# Mutating a nanobody against a cofactor biosynthesis protein

Target sequence: MNEKTPVAPRPCLVCLACYEDRLASLLETAASLRLYRVADGRAIFAGECLMPGEGLPGLPGALRRAGVNRLVCGGATCRCVEMFLAAGIRMDPWIAGQVDEVLEAVVHDRVAALRAPGICPRRAAGGRGGRGRQ

Starting nanobody: DVQLVESGGGLVQAGGSLRLSCAASGFTFSSAVMYWGRQAPGKGREWVSDIKPGDGRTYYASSVKGRFTISRDNAKNTLYLQMNNLKPEDTALYYCVKRETGRRGTIEQVWGQGTQVTVSS

In silico complex, binder last:
């Protein structure tokens, strides 16, 4: 059994907003919401559901009911990001990649390396556009 | 039957360099995501670097970026880690790891036995 160092992330259930086998370019266009239990360098598929009928306004509630702690997705507005944060869901927007590539980044705590070039989700931090991608 | 055999570890002075190798067999090496992990004494396992098949994109943990370089030789089924400017905190057992991808993108791992790197001050 591997002994874990107490490092920042403790995500239990992570949701990827997907279109086919990659993250959808925009959160609102996701065709499926794939759930993964992440621990100890592993990501185990835990289920899948569709975008709620009411769309993005219903998504935070649906994810909370499913026990989701974290959402990884493509493009989203600052207001959308605020909506998920208010619901207690950690959010990683503006991420691009194939599902397996994204999950690898999740288990290794390097999701930021997959952020789309030239896009900066600045809402809370006052940050700048992306540099140092990779 | 997946086999991963690491070599190249040893004792080295701080500021020195080592090159680790991993001989791989039992799978199509050129199609696999490969990475190096390490475990320092009394610590959990830590991801160090990975390299994708195909375009060969590489990623590094912030603690080693700029000092370590991962590479692969698909003709020899061999993964490498060049470690420069070594520090005492790099002391660890270093593992070659093959990423297994299951249904729906599930992520699992196959680990080698490891090679010891010890960096003295």
């Amino acid at each position: 059994m591997n002994e874990k160092t107490p490092v920042a992330p403790r995500p239990c259930l992570v949701c990827l907003a997907c279109y086919e086998d990659r993250l959808a370019s925009l959160l609102e266009t996701a065709a499926s919401l794939r759930l993964y239990r992440v621990a100890d360098g592993r990501a185990i598929f835990a289920g899948e559901c569709l975008m709620p009928g009411e769309g993005l306004p219903g998504l935070p509630g649906a994810l909370r009911r499913a026990g989701v702690n974290r959402l990884v997705c493509g493009g989203a507005t600052c207001r959308c990001v605020e909506m998920f944060l208010a619901a207690g869901i950690r959010m990683d927007p503006w991420i691009a990649g194939q599902v397996d590539e994204v999950l690898e980044a999740v288990v290794h705590d390097r999701v930021a390396a997959l952020r789309a070039p030239g896009i900066c989700p600045r809402r809370a931090a006052g940050g700048r556009g992306g540099r140092g991608r990779q | 039957d997946v086999q991963l055999v690491e070599s190249g570890g040893g004792l080295v002075q701080a500021g020195g360099s080592l090159r680790l190798s991993c001989a791989a067999s039992g799978f199509t090496f050129s199609s696999a995501v490969m990475y190096w992990g390490r475990q320092a004494p009394g610590k959990g396992r830590e991801w160090v670097s990975d390299i994708k098949p195909g375009d060969g994109r590489t990623y590094y943990a912030s603690s080693v970026k700029g000092r370590f370089t991962i590479s692969r030789d698909n003709a020899k089924n061999t993964l490498y880690l060049q470690m420069n400017n070594l520090k005492p905190e790099d002391t660890a057992l270093y593992y070659c790891v093959k990423r297994e991808t299951g249904r729906r993108g599930t992520i699992e791992q196959v680990w080698g036995q490891g090679t010891q790197v010890t960096v003295s001050s």

The target is a dinitrogenase iron-molybdenum cofactor biosynthesis protein from Desulfolutivibrio. Its site combines strand residues R34, Y36 and R42 to F45, loop residues D21 and G41, and a helical surface from V99 to R110. The nanobody's CDR3 loop runs along the strand region, while its Y35, W47, D50 and Y59 meet the helical side.

Every structure and outcome here is computed, and none has been confirmed by experiment. Numbering is sequential along each chain and follows no antibody scheme.

## R57S and Y59A

Relative to the starting design, is the R57S/Y59A mutant predicted to bind more tightly or more loosely? More loosely.

In CDR2, R57 forms a salt bridge with target E101, and Y59 rests against target R110 and A113. The short replacements probably cannot reach these partners, though the mutant has no reliable placement. The starting design remains the running best.

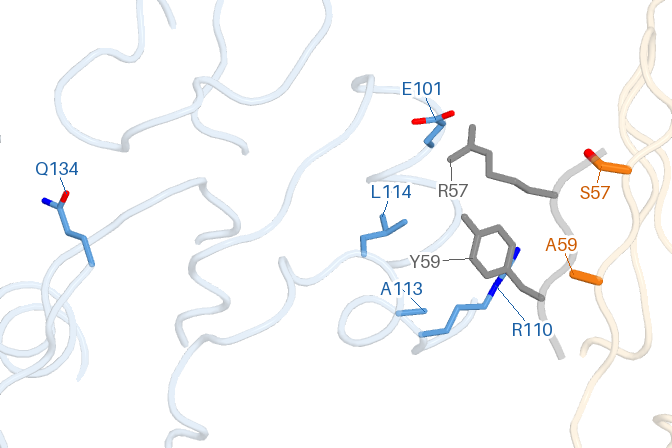
R57S and Y59A near target E101, R110 and A113, with old side chains gray, new ones orange and target residues blue. Dashes in these pictures mark polar contacts in a single prediction; the text counts only contacts that most of the models share.

## R104Y, T106S and Q109R

In predicted binding, is R104Y/T106S/Q109R an improvement or a regression? An improvement, and it becomes the running best.

In CDR3, Y104 gives up arginine's salt bridge to target E48 but removes a positive charge beside target R34. Like threonine, S106 touches target I44 and hydrogen-bonds to the F45 backbone. R109 keeps glutamine's contacts with target G41 and adds a hydrogen bond to target H108. Elsewhere, binder R57 loses its bridge to target E101. Reduced repulsion and the added bond may both help, but their effects cannot be separated.

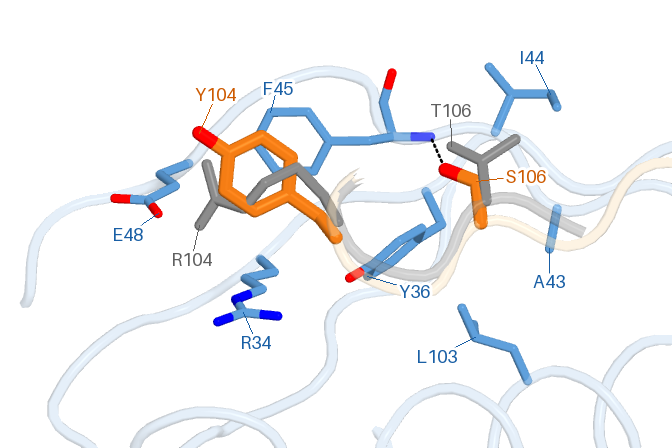
R104Y and T106S near target R34, I44, F45 and E48.

## I107L

Does predicted binding get worse or better with I107L? Better, most likely, so the mutation is carried forward.

This CDR3 position keeps its backbone hydrogen bond and packing with target A43, while its other contacts move from target D100 and L103 to E104 and V107. Binder Y104 also gains contact with target R34. Leucine branches farther from the backbone than isoleucine, which may suit the space between strand and helix.

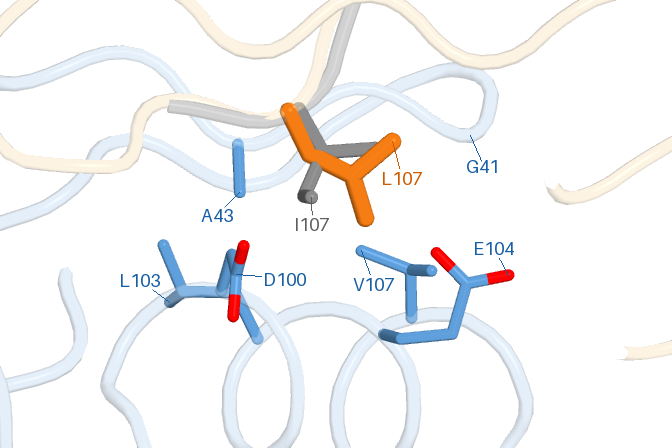
I107L among target A43, L103, E104 and V107.

## Y104F and G105S

Is Y104F/G105S expected to enhance affinity, reduce it or be neutral? To enhance it, and both mutations join the running best.

F104 still lies against target R34 and F45, and its backbone now hydrogen-bonds to R34 as well as Y36. S105 settles against target V99 and D100, which glycine only grazes. A salt bridge between binder R99 and target D100 is lost. A closer CDR3 fit plausibly explains the gain, though neither mutation can be credited alone.

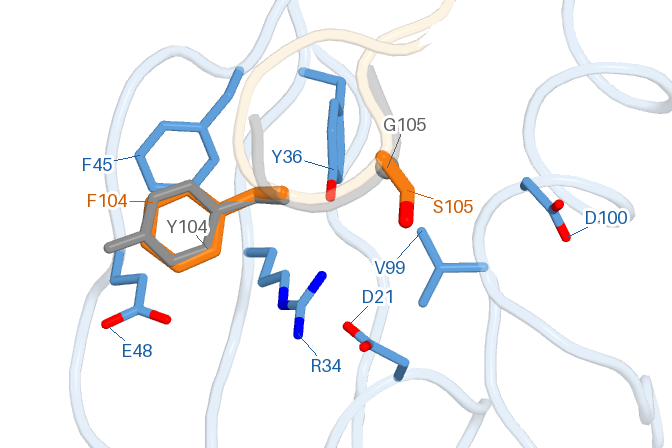
Y104F and G105S near target R34, Y36, V99 and D100.

## S106G and L107I

Does S106G/L107I improve modelled binding, or is it a liability? It is a liability, and is dropped.

Glycine loses serine's contact with target I44 and its hydrogen bond to the F45 backbone. I107 holds on to target A43 and L103 but no longer reaches E104 or V107. Either loss could loosen CDR3.

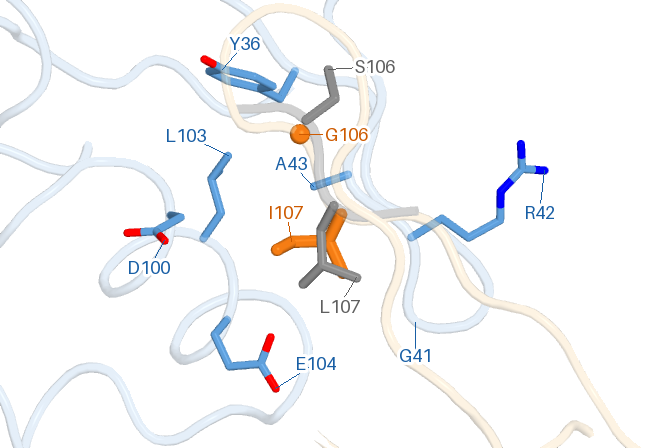
S106G and L107I near target Y36, A43, L103 and E104.

## K52R, L107V and R109F

Is K52R/L107V/R109F an upgrade over the running best? No, it is a large predicted downgrade.

R52 in CDR2 gains a salt bridge to target E104 but remains near the positive target R110. The shorter V107 loses target E104 and V107. F109 lies against target G41, V107 and H108 without arginine's hydrogen bonds. These CDR3 losses appear to outweigh the gains, which include new contacts from binder W47 and R99.

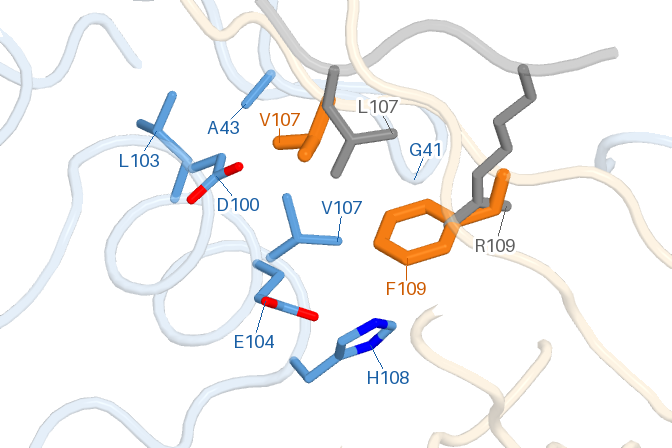
L107V and R109F near target G41, A43, V107 and H108.

## Y59V, S106R and L107I

Is the Y59V/S106R/L107I mutant a tighter or a looser binder? Much looser, by prediction.

The mutations remove the ring beside target R110, put a long charged side chain beside target I44, and undo the favorable leucine at binder position 107. No dependable bound arrangement emerges, so crowding at the strand is only one possible cause.

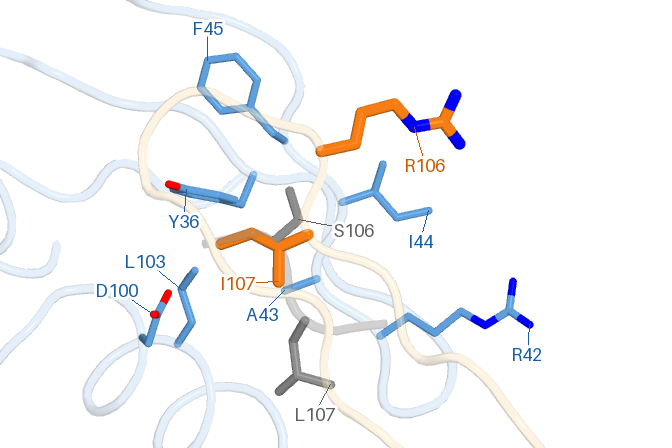
S106R and L107I near target A43, I44, F45 and L103.

## Y35R

Is Y35R an improvement or a regression? A large regression in computed binding.

Y35 in CDR1 hydrogen-bonds to target E104 and rests on both E104 and H108. Arginine might seem a good partner for glutamate, yet the mutant cannot be placed with confidence. This suggests that the ring's shape and hydroxyl matter more here than an opposite charge.

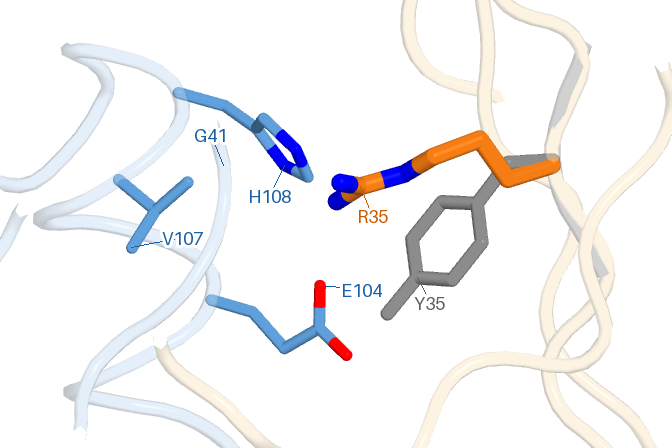
Y35R, overlaid on the earlier pose, near target E104, V107 and H108.

## S105L

Does binding get worse or better with S105L? Far worse, according to the prediction.

S105 fits against target V99 and D100, whereas the leucine mutant finds no convincing position. A bulky hydrophobic side chain may be too large for this spot, or poorly suited to the acidic D100.

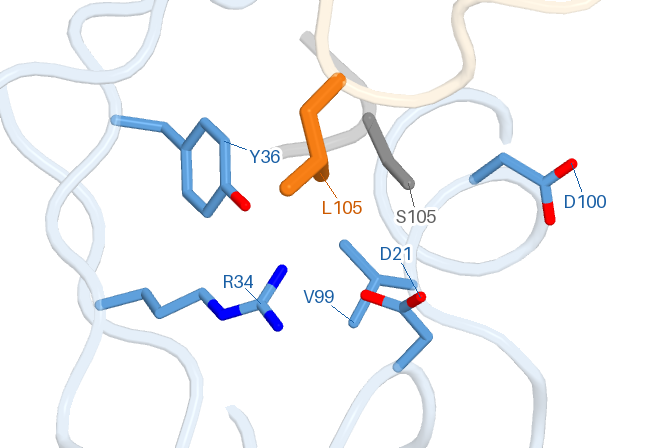
S105L, overlaid on the earlier pose, near target Y36, V99 and D100.

## Y35R and Y59R

Is Y35R/Y59R predicted to be affinity-enhancing, affinity-reducing or neutral? Strongly affinity-reducing.

The mutant removes the rings that meet target E104, H108 and R110, and its own contacts are uncertain. R59 might repel target R110, but Y35R is already very damaging alone, so the share due to Y59R is unknown.

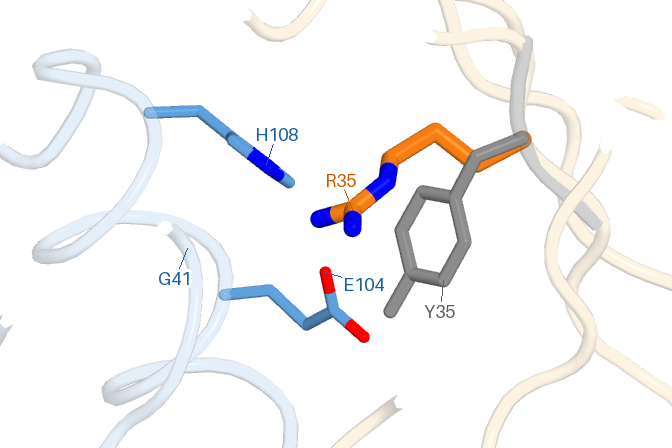
Y35R, overlaid on the earlier pose, near target G41, E104 and H108.

## Y35R, R99K and L107K

Does Y35R/R99K/L107K improve binding, or is it a liability? It is a severe predicted liability.

Besides repeating Y35R, it shortens the CDR3 arginine that bridges to target E104 and puts a charge where leucine meets target A43, L103 and V107. Burying lysine there would probably be costly, but no trustworthy complex is available to show it.

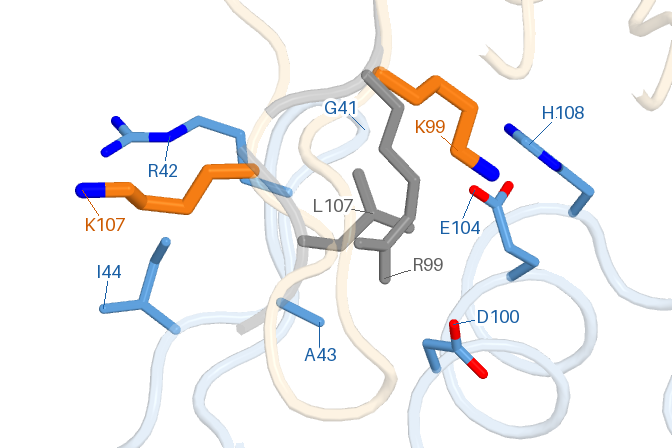
R99K and L107K, overlaid on the earlier pose, near target A43, D100 and E104.

## S106H

Is S106H an upgrade for binding? No, it is a steep computed downgrade.

Serine sits against target I44 and bonds to the F45 backbone, while histidine leaves the binding mode unresolved. Threonine makes the same contacts as serine and glycine loses them, so the position seems to suit a small side chain with a hydroxyl.

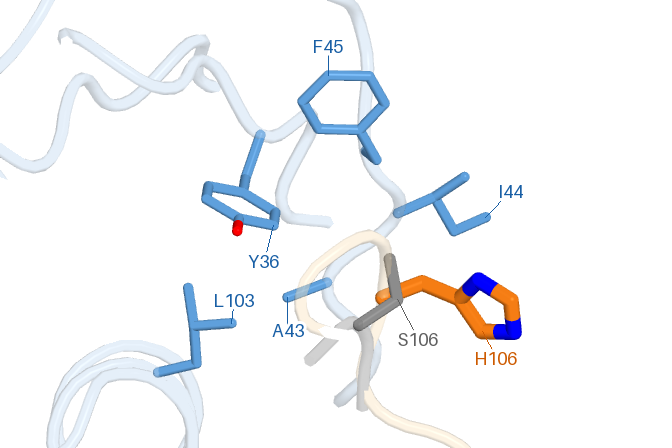
S106H near target Y36, I44 and F45.

## Y35T and D50Q

Is Y35T/D50Q expected to bind more tightly or more loosely than the running best? Far more loosely.

Threonine lacks tyrosine's reach toward target E104 and H108. In CDR2, D50Q removes a negative charge near target E104, but that same charge supplies the salt bridge to target R110. With the mutant's placement uncertain, either mutation could be responsible.

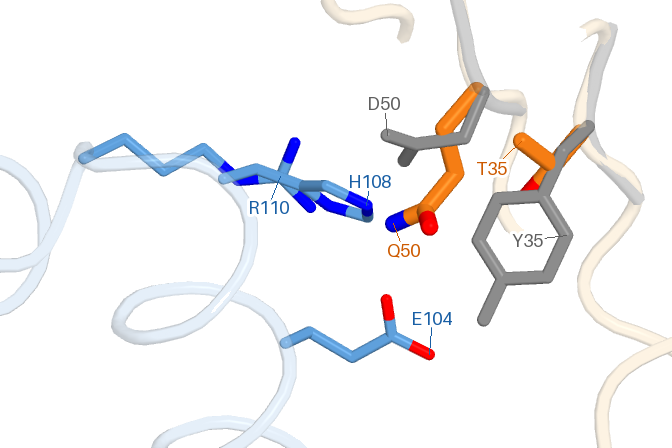
Y35T and D50Q, overlaid on the earlier pose, near target E104, H108 and R110.

## V33H and L107K

Is V33H/L107K an improvement or a regression? A major regression in predicted affinity.

V33 in CDR1 only brushes target E104, whereas L107 is lodged between the target's strand and helix. A charge in that largely hydrophobic space is the likelier problem, although L107K is not tested alone and the new contacts cannot be assigned.

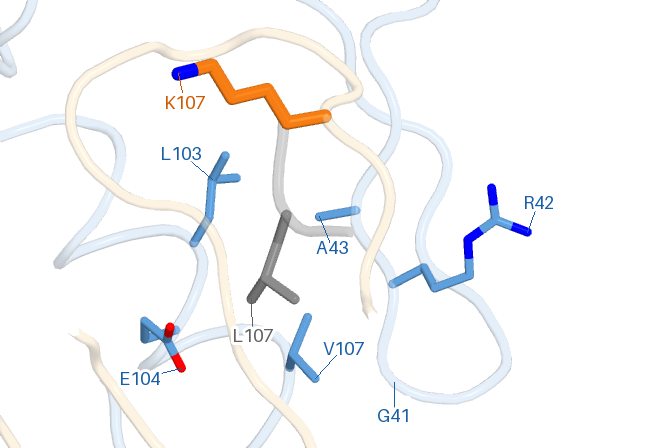
L107K, overlaid on the earlier pose, near target A43, L103 and V107.

## S105D and L107V

Does modelled binding get worse or better with S105D/L107V? Much worse, most likely.

The nanobody shifts, neither new residue keeps a consistent target contact, and binder F104 loses its backbone hydrogen bond to target R34. Aspartate may be repelled by target D100, which serine touches, while valine offers less reach toward the helix than leucine.

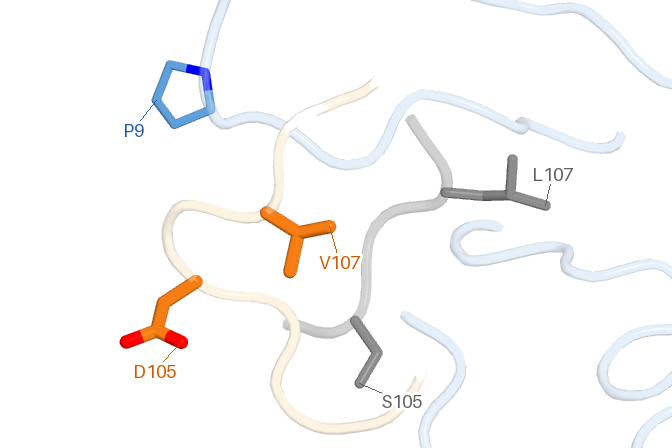
S105D and L107V with target P9, the earlier binder overlaid on the new pose.

## D50Q and R103W

Is D50Q/R103W affinity-enhancing, affinity-reducing or neutral? It is predicted to reduce affinity sharply.

D50Q again removes the charge that pairs with target R110. R103 in CDR3 makes only glancing contact with target F45, and tryptophan might disturb the loop. The complex is too uncertain to distinguish these explanations.

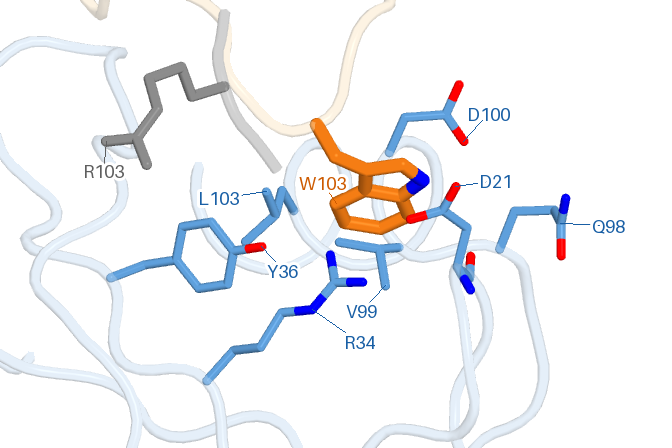
R103W, overlaid on the earlier pose, near target D21, R34, Y36 and V99.

## R109F

Does R109F improve predicted binding, or is it a liability? It is a liability.

Arginine hydrogen-bonds to the target's G41 backbone and to H108. Phenylalanine's side chain can do neither and hardly reaches G41. New salt bridges, from binder K52 to target E104 and binder R99 to target D100, apparently fail to compensate.

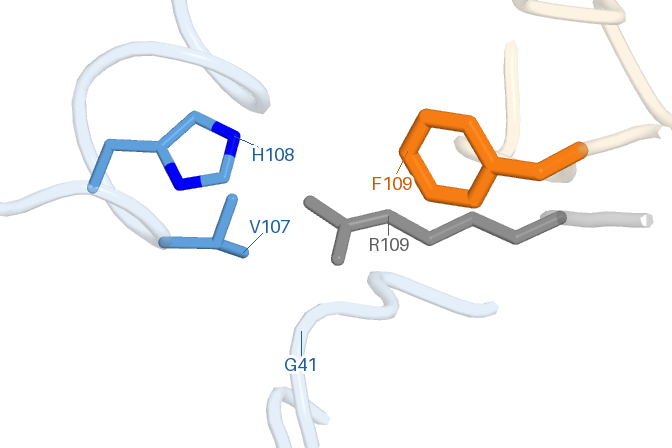
R109F near target G41, V107 and H108.

## V33H and R99K

Is V33H/R99K an upgrade over the running best? No, it is a sideways move in predicted binding, and is not kept.

H33 rests against target E104 more fully than valine, while K99 forms a salt bridge with target D100 in place of arginine's bridge to E104. Binder K52 is no longer close to target R110, and binder R109 loses its packing against target G41. Gains and losses may roughly cancel.

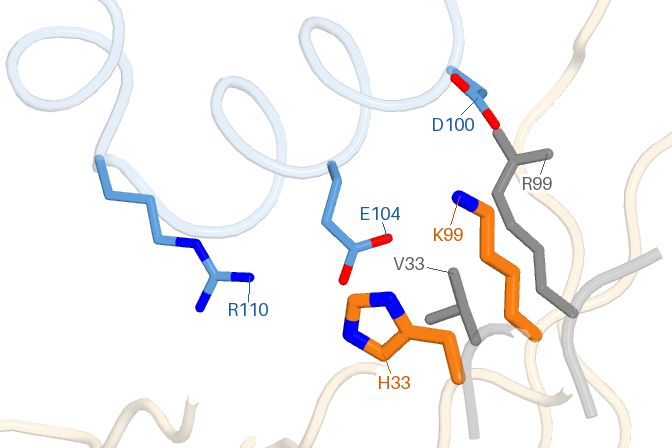
V33H and R99K near target D100, E104 and R110.

## The resulting design

The best design overall is the running best reached with Y104F/G105S: DVQLVESGGGLVQAGGSLRLSCAASGFTFSSAVMYWGRQAPGKGREWVSDIKPGDGRTYYASSVKGRFTISRDNAKNTLYLQMNNLKPEDTALYYCVKRETGRFSSLERVWGQGTQVTVSS

It differs from the start by R104F, G105S, T106S, I107L and Q109R, all in CDR3. Its predicted binding is far better, with moderate confidence in the modelled interface.

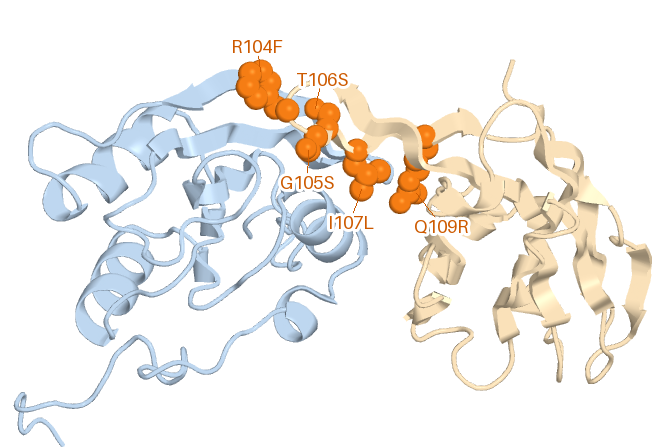
The whole final complex, with the target pale blue, the binder pale orange and side chains that differ from the start as orange spheres.

## What this target wants from a binder

The predictions favor a CDR3 that hydrogen-bonds along the target backbone at G41, A43 and F45 while filling the space beside the helix. Leucine at binder position 107 has the clearest support, since it improves on isoleucine by itself. Around it, they favor an uncharged aromatic at 104 beside target R34 and F45, a small serine at 105, a small hydroxyl side chain at 106, and arginine at 109 to bond with target G41 and H108.

On the helical side, the predictions favor keeping binder Y35 against target E104 and H108. Binder D50 and Y59 appear useful beside target R110, though that evidence comes only from combined mutations. Binder position 99 supplies a positive charge for target D100 or E104, and lysine is tolerated there alongside V33H.

The clearest things to avoid in the binder are bulk at 105 or 106, arginine at 35 and phenylalanine at 109. Combined mutants also argue against an acid at 105, glycine at 106, and valine or lysine at 107. Across this site, a new salt bridge alone does not ensure better predicted binding when close packing or hydrogen bonds are lost.